# Minibinder substitutions against secondary thiamine-phosphate synthase enzyme

Target sequence: MTAVTVTGTATVVTDRIYFHTKGNADMVNLTADVRRIVKETGLSSGAVTVFFPGATGAVTTLEFEPGVVQDFANLFDRIISPTEHYEHNVTHPDVNGHAHVRAGLLGPSLVVPFEEGELCLGRWQEICFVCFDNRPRERTVVVQALGVR

Starting binder: MIEMVYIDNDKLLYKELTEEELKEKLEILKKKGIKKVYLFKDGYIFKLEFDEKTGEFVVVMAMPDDDDNQ

The site on the target, secondary thiamine-phosphate synthase enzyme, was mostly loops. The 70-residue binder laid its strands against target Pro82–Thr83, His92–Val95 and Asn134–Pro136, formed salt bridges with Arg135 and Arg137, and reached Ala55 and Thr56 with its tail. All structures and outcomes here are computed predictions, not experimental measurements.

Each mutant was made from and compared with the template, the best design up to that point. Substitutions always refer to the binder.

Mutant 1. E3Y, I45N and N69S gave a binder predicted to be better than the starting design, and it became the template. In strand 1, Tyr3 traded a salt bridge with target Arg135 for packing against Arg135 and Pro136. Asn45 kept its contacts with target Pro93 and Asp94, while the backbone of Ser69 gained a hydrogen bond to target Thr56. Their contributions could not be separated.

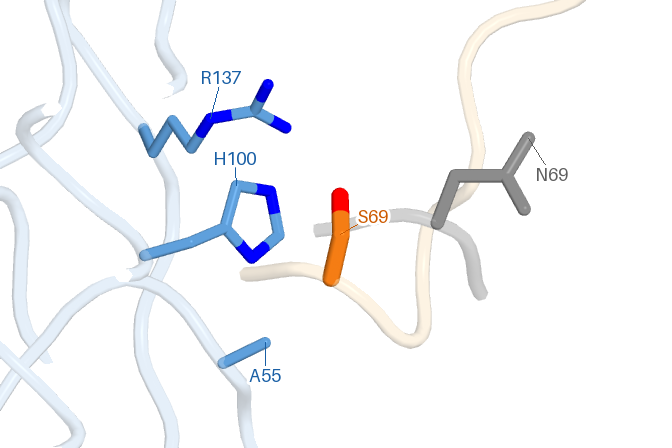
N69S, with the old side chain in gray, the new in orange, and target Ala55, His100 and Arg137 in blue. Dashes in these pictures mark polar contacts in a single prediction; the text goes by what most predictions agree on, which may be fewer bonds.

Mutant 2. Following V5N and F46M, the modelled complex was more stable, and both were kept. Asn5 still lay against target Val95 and also reached Asn134, a plausible partner for a polar amide. Position 46 only grazed target Pro93 before and after, making Asn5 the likelier contributor.

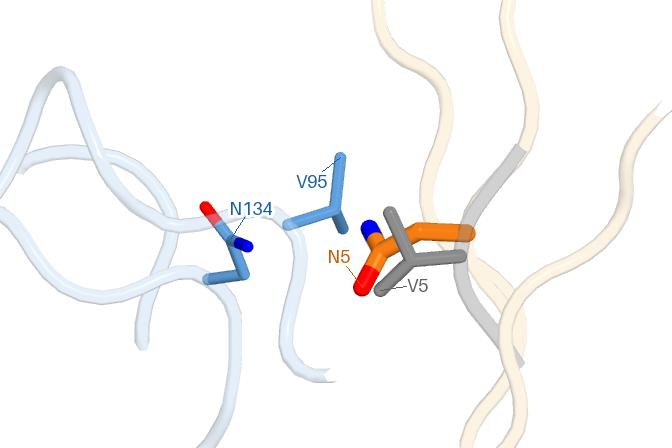
V5N with target Val95 and Asn134.

Mutant 3. On this prediction, Y38F and A62G would weaken binding, so the template stayed. Phe38 packed against target Val95 as Tyr38 had, and position 62 remained marginal, although binder Asn5 lost Val95. Glycine may have loosened strand 5, but the contacts offered no clear explanation.

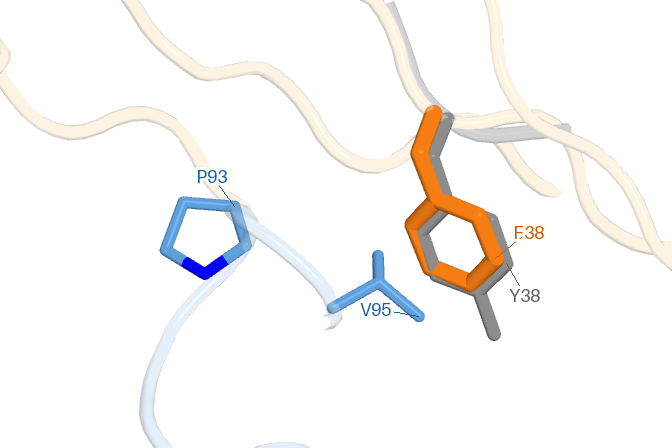
Y38F with target Pro93 and Val95.

Mutant 4. N45Q with D65L was predicted to make a poorer binder and was dropped. Gln45 hydrogen-bonded to the backbone of target Asp94. In the binder's tail, Leu65 packed against target Arg135 but could not replace the salt bridges from Asp65 to Arg135 and Arg137, probably the main cost.

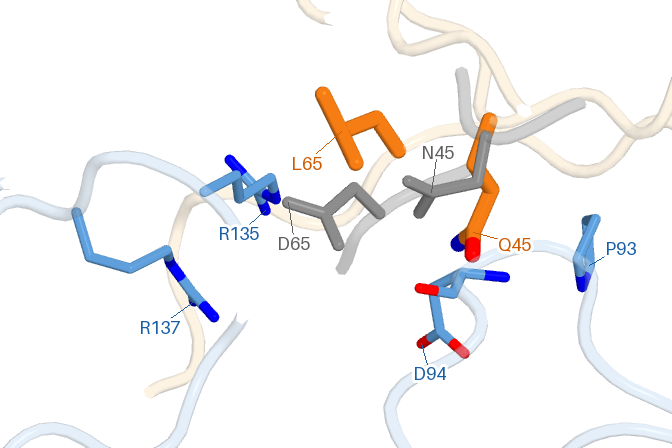
N45Q and D65L with target Pro93, Asp94, Arg135 and Arg137.

Mutant 5. Following L12M, the computed complex was about equally stable, and the template was unchanged. Met12, in strand 2, kept target Pro82 and added Val95. Binder Asn5 lost Val95 and Tyr3 lost Pro136, so gains and losses may have cancelled.

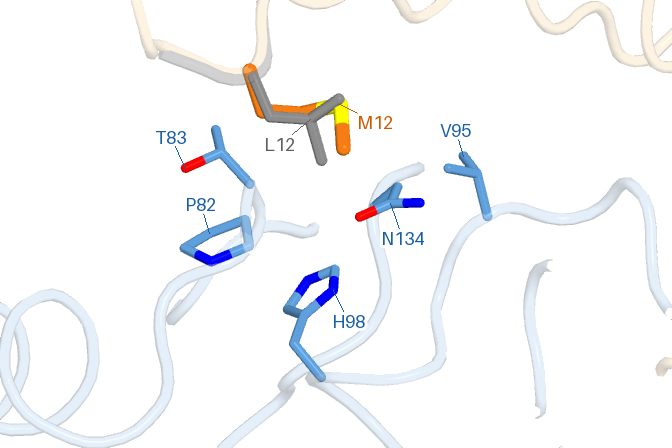
L12M with target Pro82, Val95 and His98.

Mutant 6. D10F and F40Y were predicted to weaken binding greatly and were discarded. In the template, binder Asp10 hydrogen-bonded to target Thr83 and Phe40 packed against Arg135. Phenylalanine cannot make that bond, but the mutant could not be placed reliably on the target, leaving the cause uncertain.

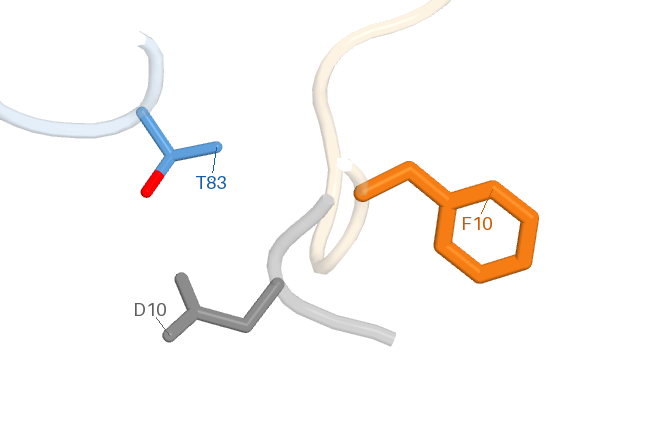
D10F near target Thr83, with the mutant laid onto the template's pose.

Mutant 7. D65R alone gave a poorer predicted binder and was not kept. It removed the salt bridges to target Arg135 and Arg137 and put a positive charge near Arg137. New hydrogen bonds from binder Asn5 and Asn45 to Arg135 apparently did not compensate. Together with mutant 4, this suggested that position 65 needed negative charge.

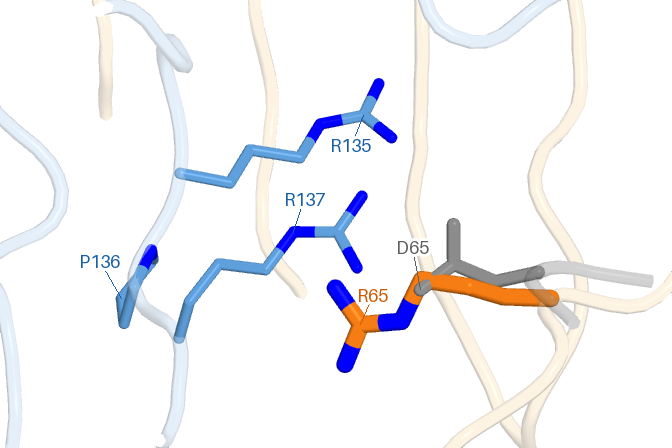
D65R with target Arg135, Pro136 and Arg137.

Mutant 8. Following I7F and L12M, the complex was predicted to be more stable, and this became the template. Ile7 had touched target Thr83, whereas the larger Phe7 ring also covered hydrophobic Val95. Met12 lay against target Pro82 and His98. Since L12M alone had been neutral, the gain pointed to Phe7.

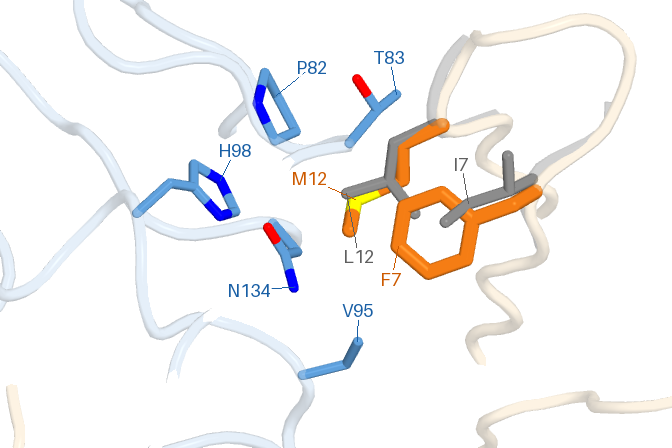
I7F and L12M with target Pro82, Thr83, Val95 and His98.

Mutant 9. On this prediction, M12L and N45S would leave binding about the same, so the template stood. Leu12 kept target Pro82 and exchanged His98 for Asn134, while Ser45 preserved the packing against Pro93 and Asp94. Both positions seemed to tolerate conservative replacements.

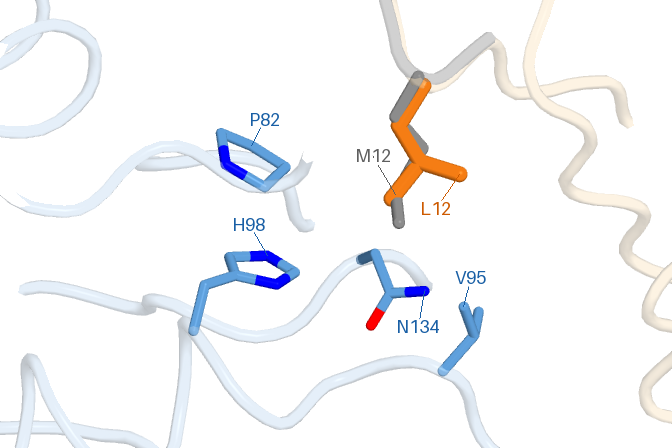
M12L with target Pro82, His98 and Asn134.

Mutant 10. E16I, N45K and S69E produced a binder expected to be poorer, and were dropped. Position 16 stayed peripheral, and Lys45 gained a salt bridge with target Asp94. However, Glu69 lost the backbone hydrogen bond to target Thr56, and binder Asp65 lost its bridge to Arg137. Disturbing the tail may have outweighed the new charge pair.

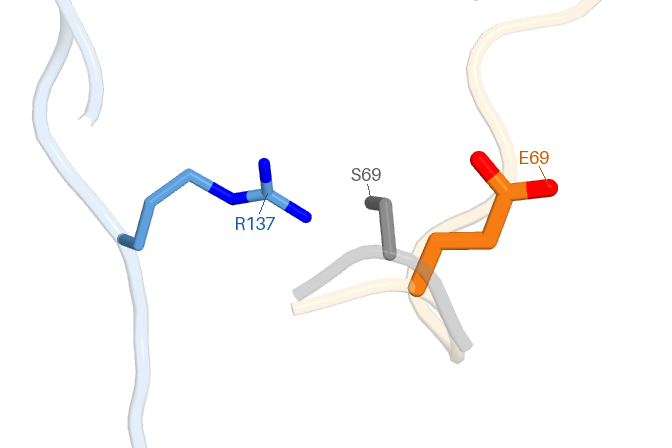
S69E with target Arg137.

Mutant 11. Following N5L and M61Q, the modelled complex was less stable, and neither was retained. Leu5 still touched target Asn134. Met61, in strand 5, had lain across target Thr91, His92 and Pro93. Gln61 hydrogen-bonded to the Thr91 backbone but lost His92, perhaps a poor exchange for broad nonpolar packing.

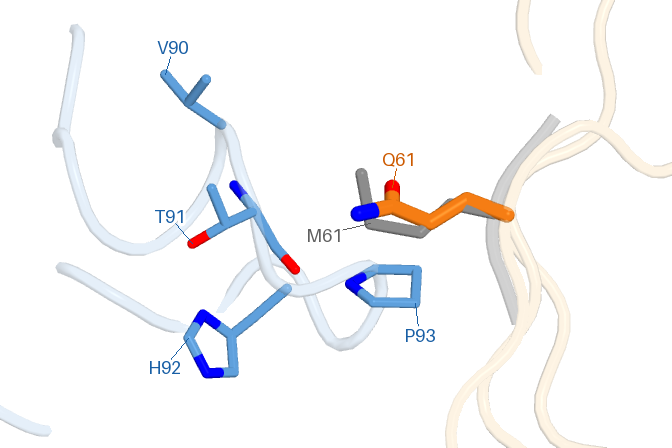
M61Q with target Thr91, His92 and Pro93.

Mutant 12. T18N was predicted to strengthen binding and was carried forward. This loop position made no persistent target contact before or after. Binder Tyr14, however, moved from target Arg135 and Pro136 to Gly23 and Asn24. Any effect was presumably indirect, and the contacts did not establish its cause.

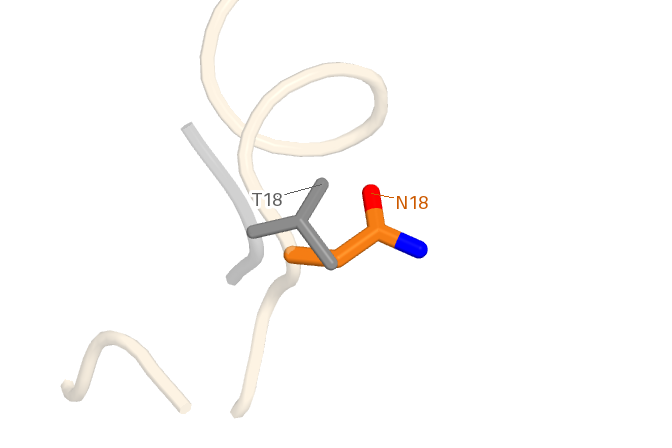
T18N, with no target residue near enough to draw.

Mutant 13. D10Y, M12L and M61S made a far poorer predicted binder, and the template was retained. Position 10 only brushed target Thr83 either way, and Leu12 lost His98. Short Ser61 gave up nearly all the packing along target Thr91–Pro93. That seemed the likeliest cost, though Tyr10 could also have contributed.

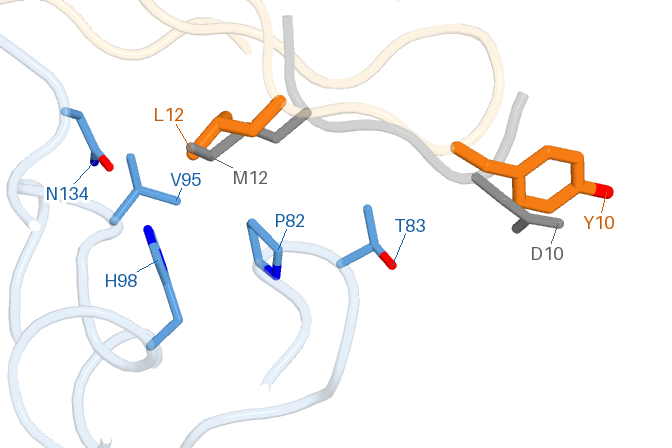
M12L and D10Y with target Pro82, Thr83 and His98.

Mutant 14. Following F40D and S69L, the computed complex was less stable, and both were discarded. Asp40, in strand 3, added a salt bridge to the existing contact with target Arg135. Leu69 lost the backbone hydrogen bond that Ser69 now made with target Ala55, and binder Tyr14 left Gly23 and Asn24. As in mutant 10, a new salt bridge was not enough.

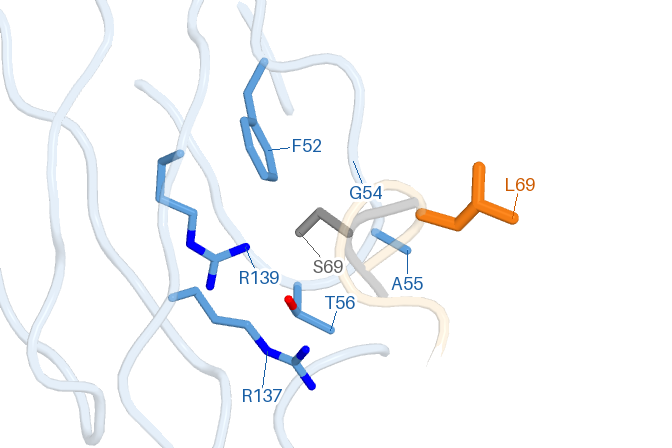
S69L with target Gly54, Ala55 and Thr56.

Mutant 15. On this prediction, F7D and Q70N would make binding far weaker, so neither was kept. Small, charged Asp7 lost the ring's packing against target Thr83 and Val95. At the binder's C-terminus, Asn70 lost the backbone hydrogen bonds to target Thr56. Either loss could have mattered.

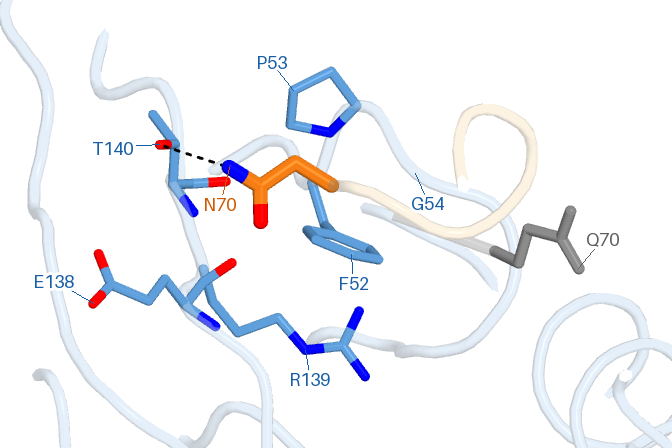
Q70N near target Gly54 and Arg139, with the old binder laid onto the new pose.

Mutant 16. Y38A with M61Q was predicted to give a far poorer binder and was dropped. Ala38 still touched target Val95, while Gln61 hydrogen-bonded to the Thr91 backbone and packed against His92 and Pro93. The drop was larger than in mutant 11, suggesting that losing the Tyr38 ring mattered, although the accompanying changes differed.

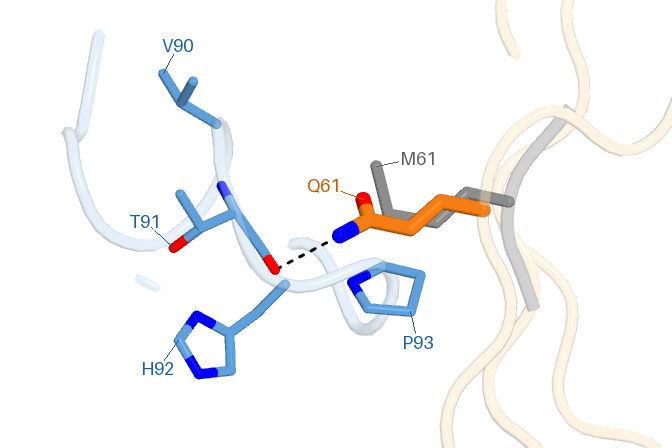
M61Q with target Val90, Thr91, His92 and Pro93.

The best design was mutant 12, carrying E3Y, V5N, I7F, L12M, T18N, I45N, F46M and N69S. It had a confidently modelled interface and was predicted to bind far better than the starting design.

Final binder: MIYMNYFDNDKMLYKELNEEELKEKLEILKKKGIKKVYLFKDGYNMKLEFDEKTGEFVVVMAMPDDDDSQ

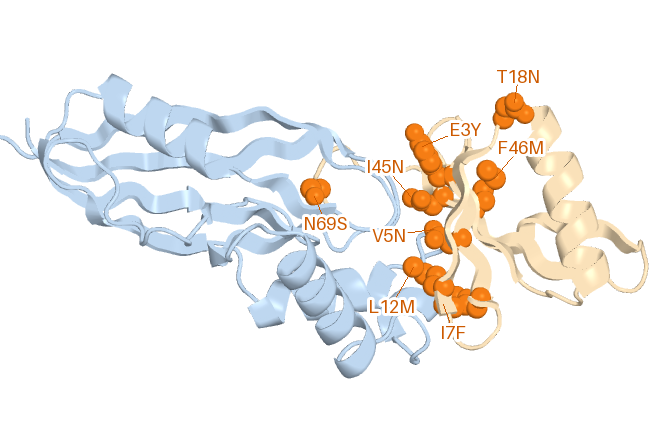
The final complex, with the target in pale blue, the binder in pale orange and the substituted side chains as orange spheres.

The predictions favored large, mostly nonpolar side chains over the target loops: binder Phe7 on Thr83 and Val95, Tyr38 on Val95, Met61 along Thr91–Pro93, and methionine or leucine at position 12 on Pro82. They also favored an acidic residue at binder position 65, facing target Arg135 and Arg137. With less direct support, they favored binder Tyr3 and Phe40 against target Arg135, small polar residues at positions 5 and 45, and Ser69 and Gln70 pairing their backbone with target Ala55 and Thr56.

The clearest change to avoid was positive charge at binder position 65. Mutants with aromatics at position 10, polar residues at 61, larger replacements for Ser69, or small residues at 7 or 38 also had weaker predicted binding, though each carried other substitutions too.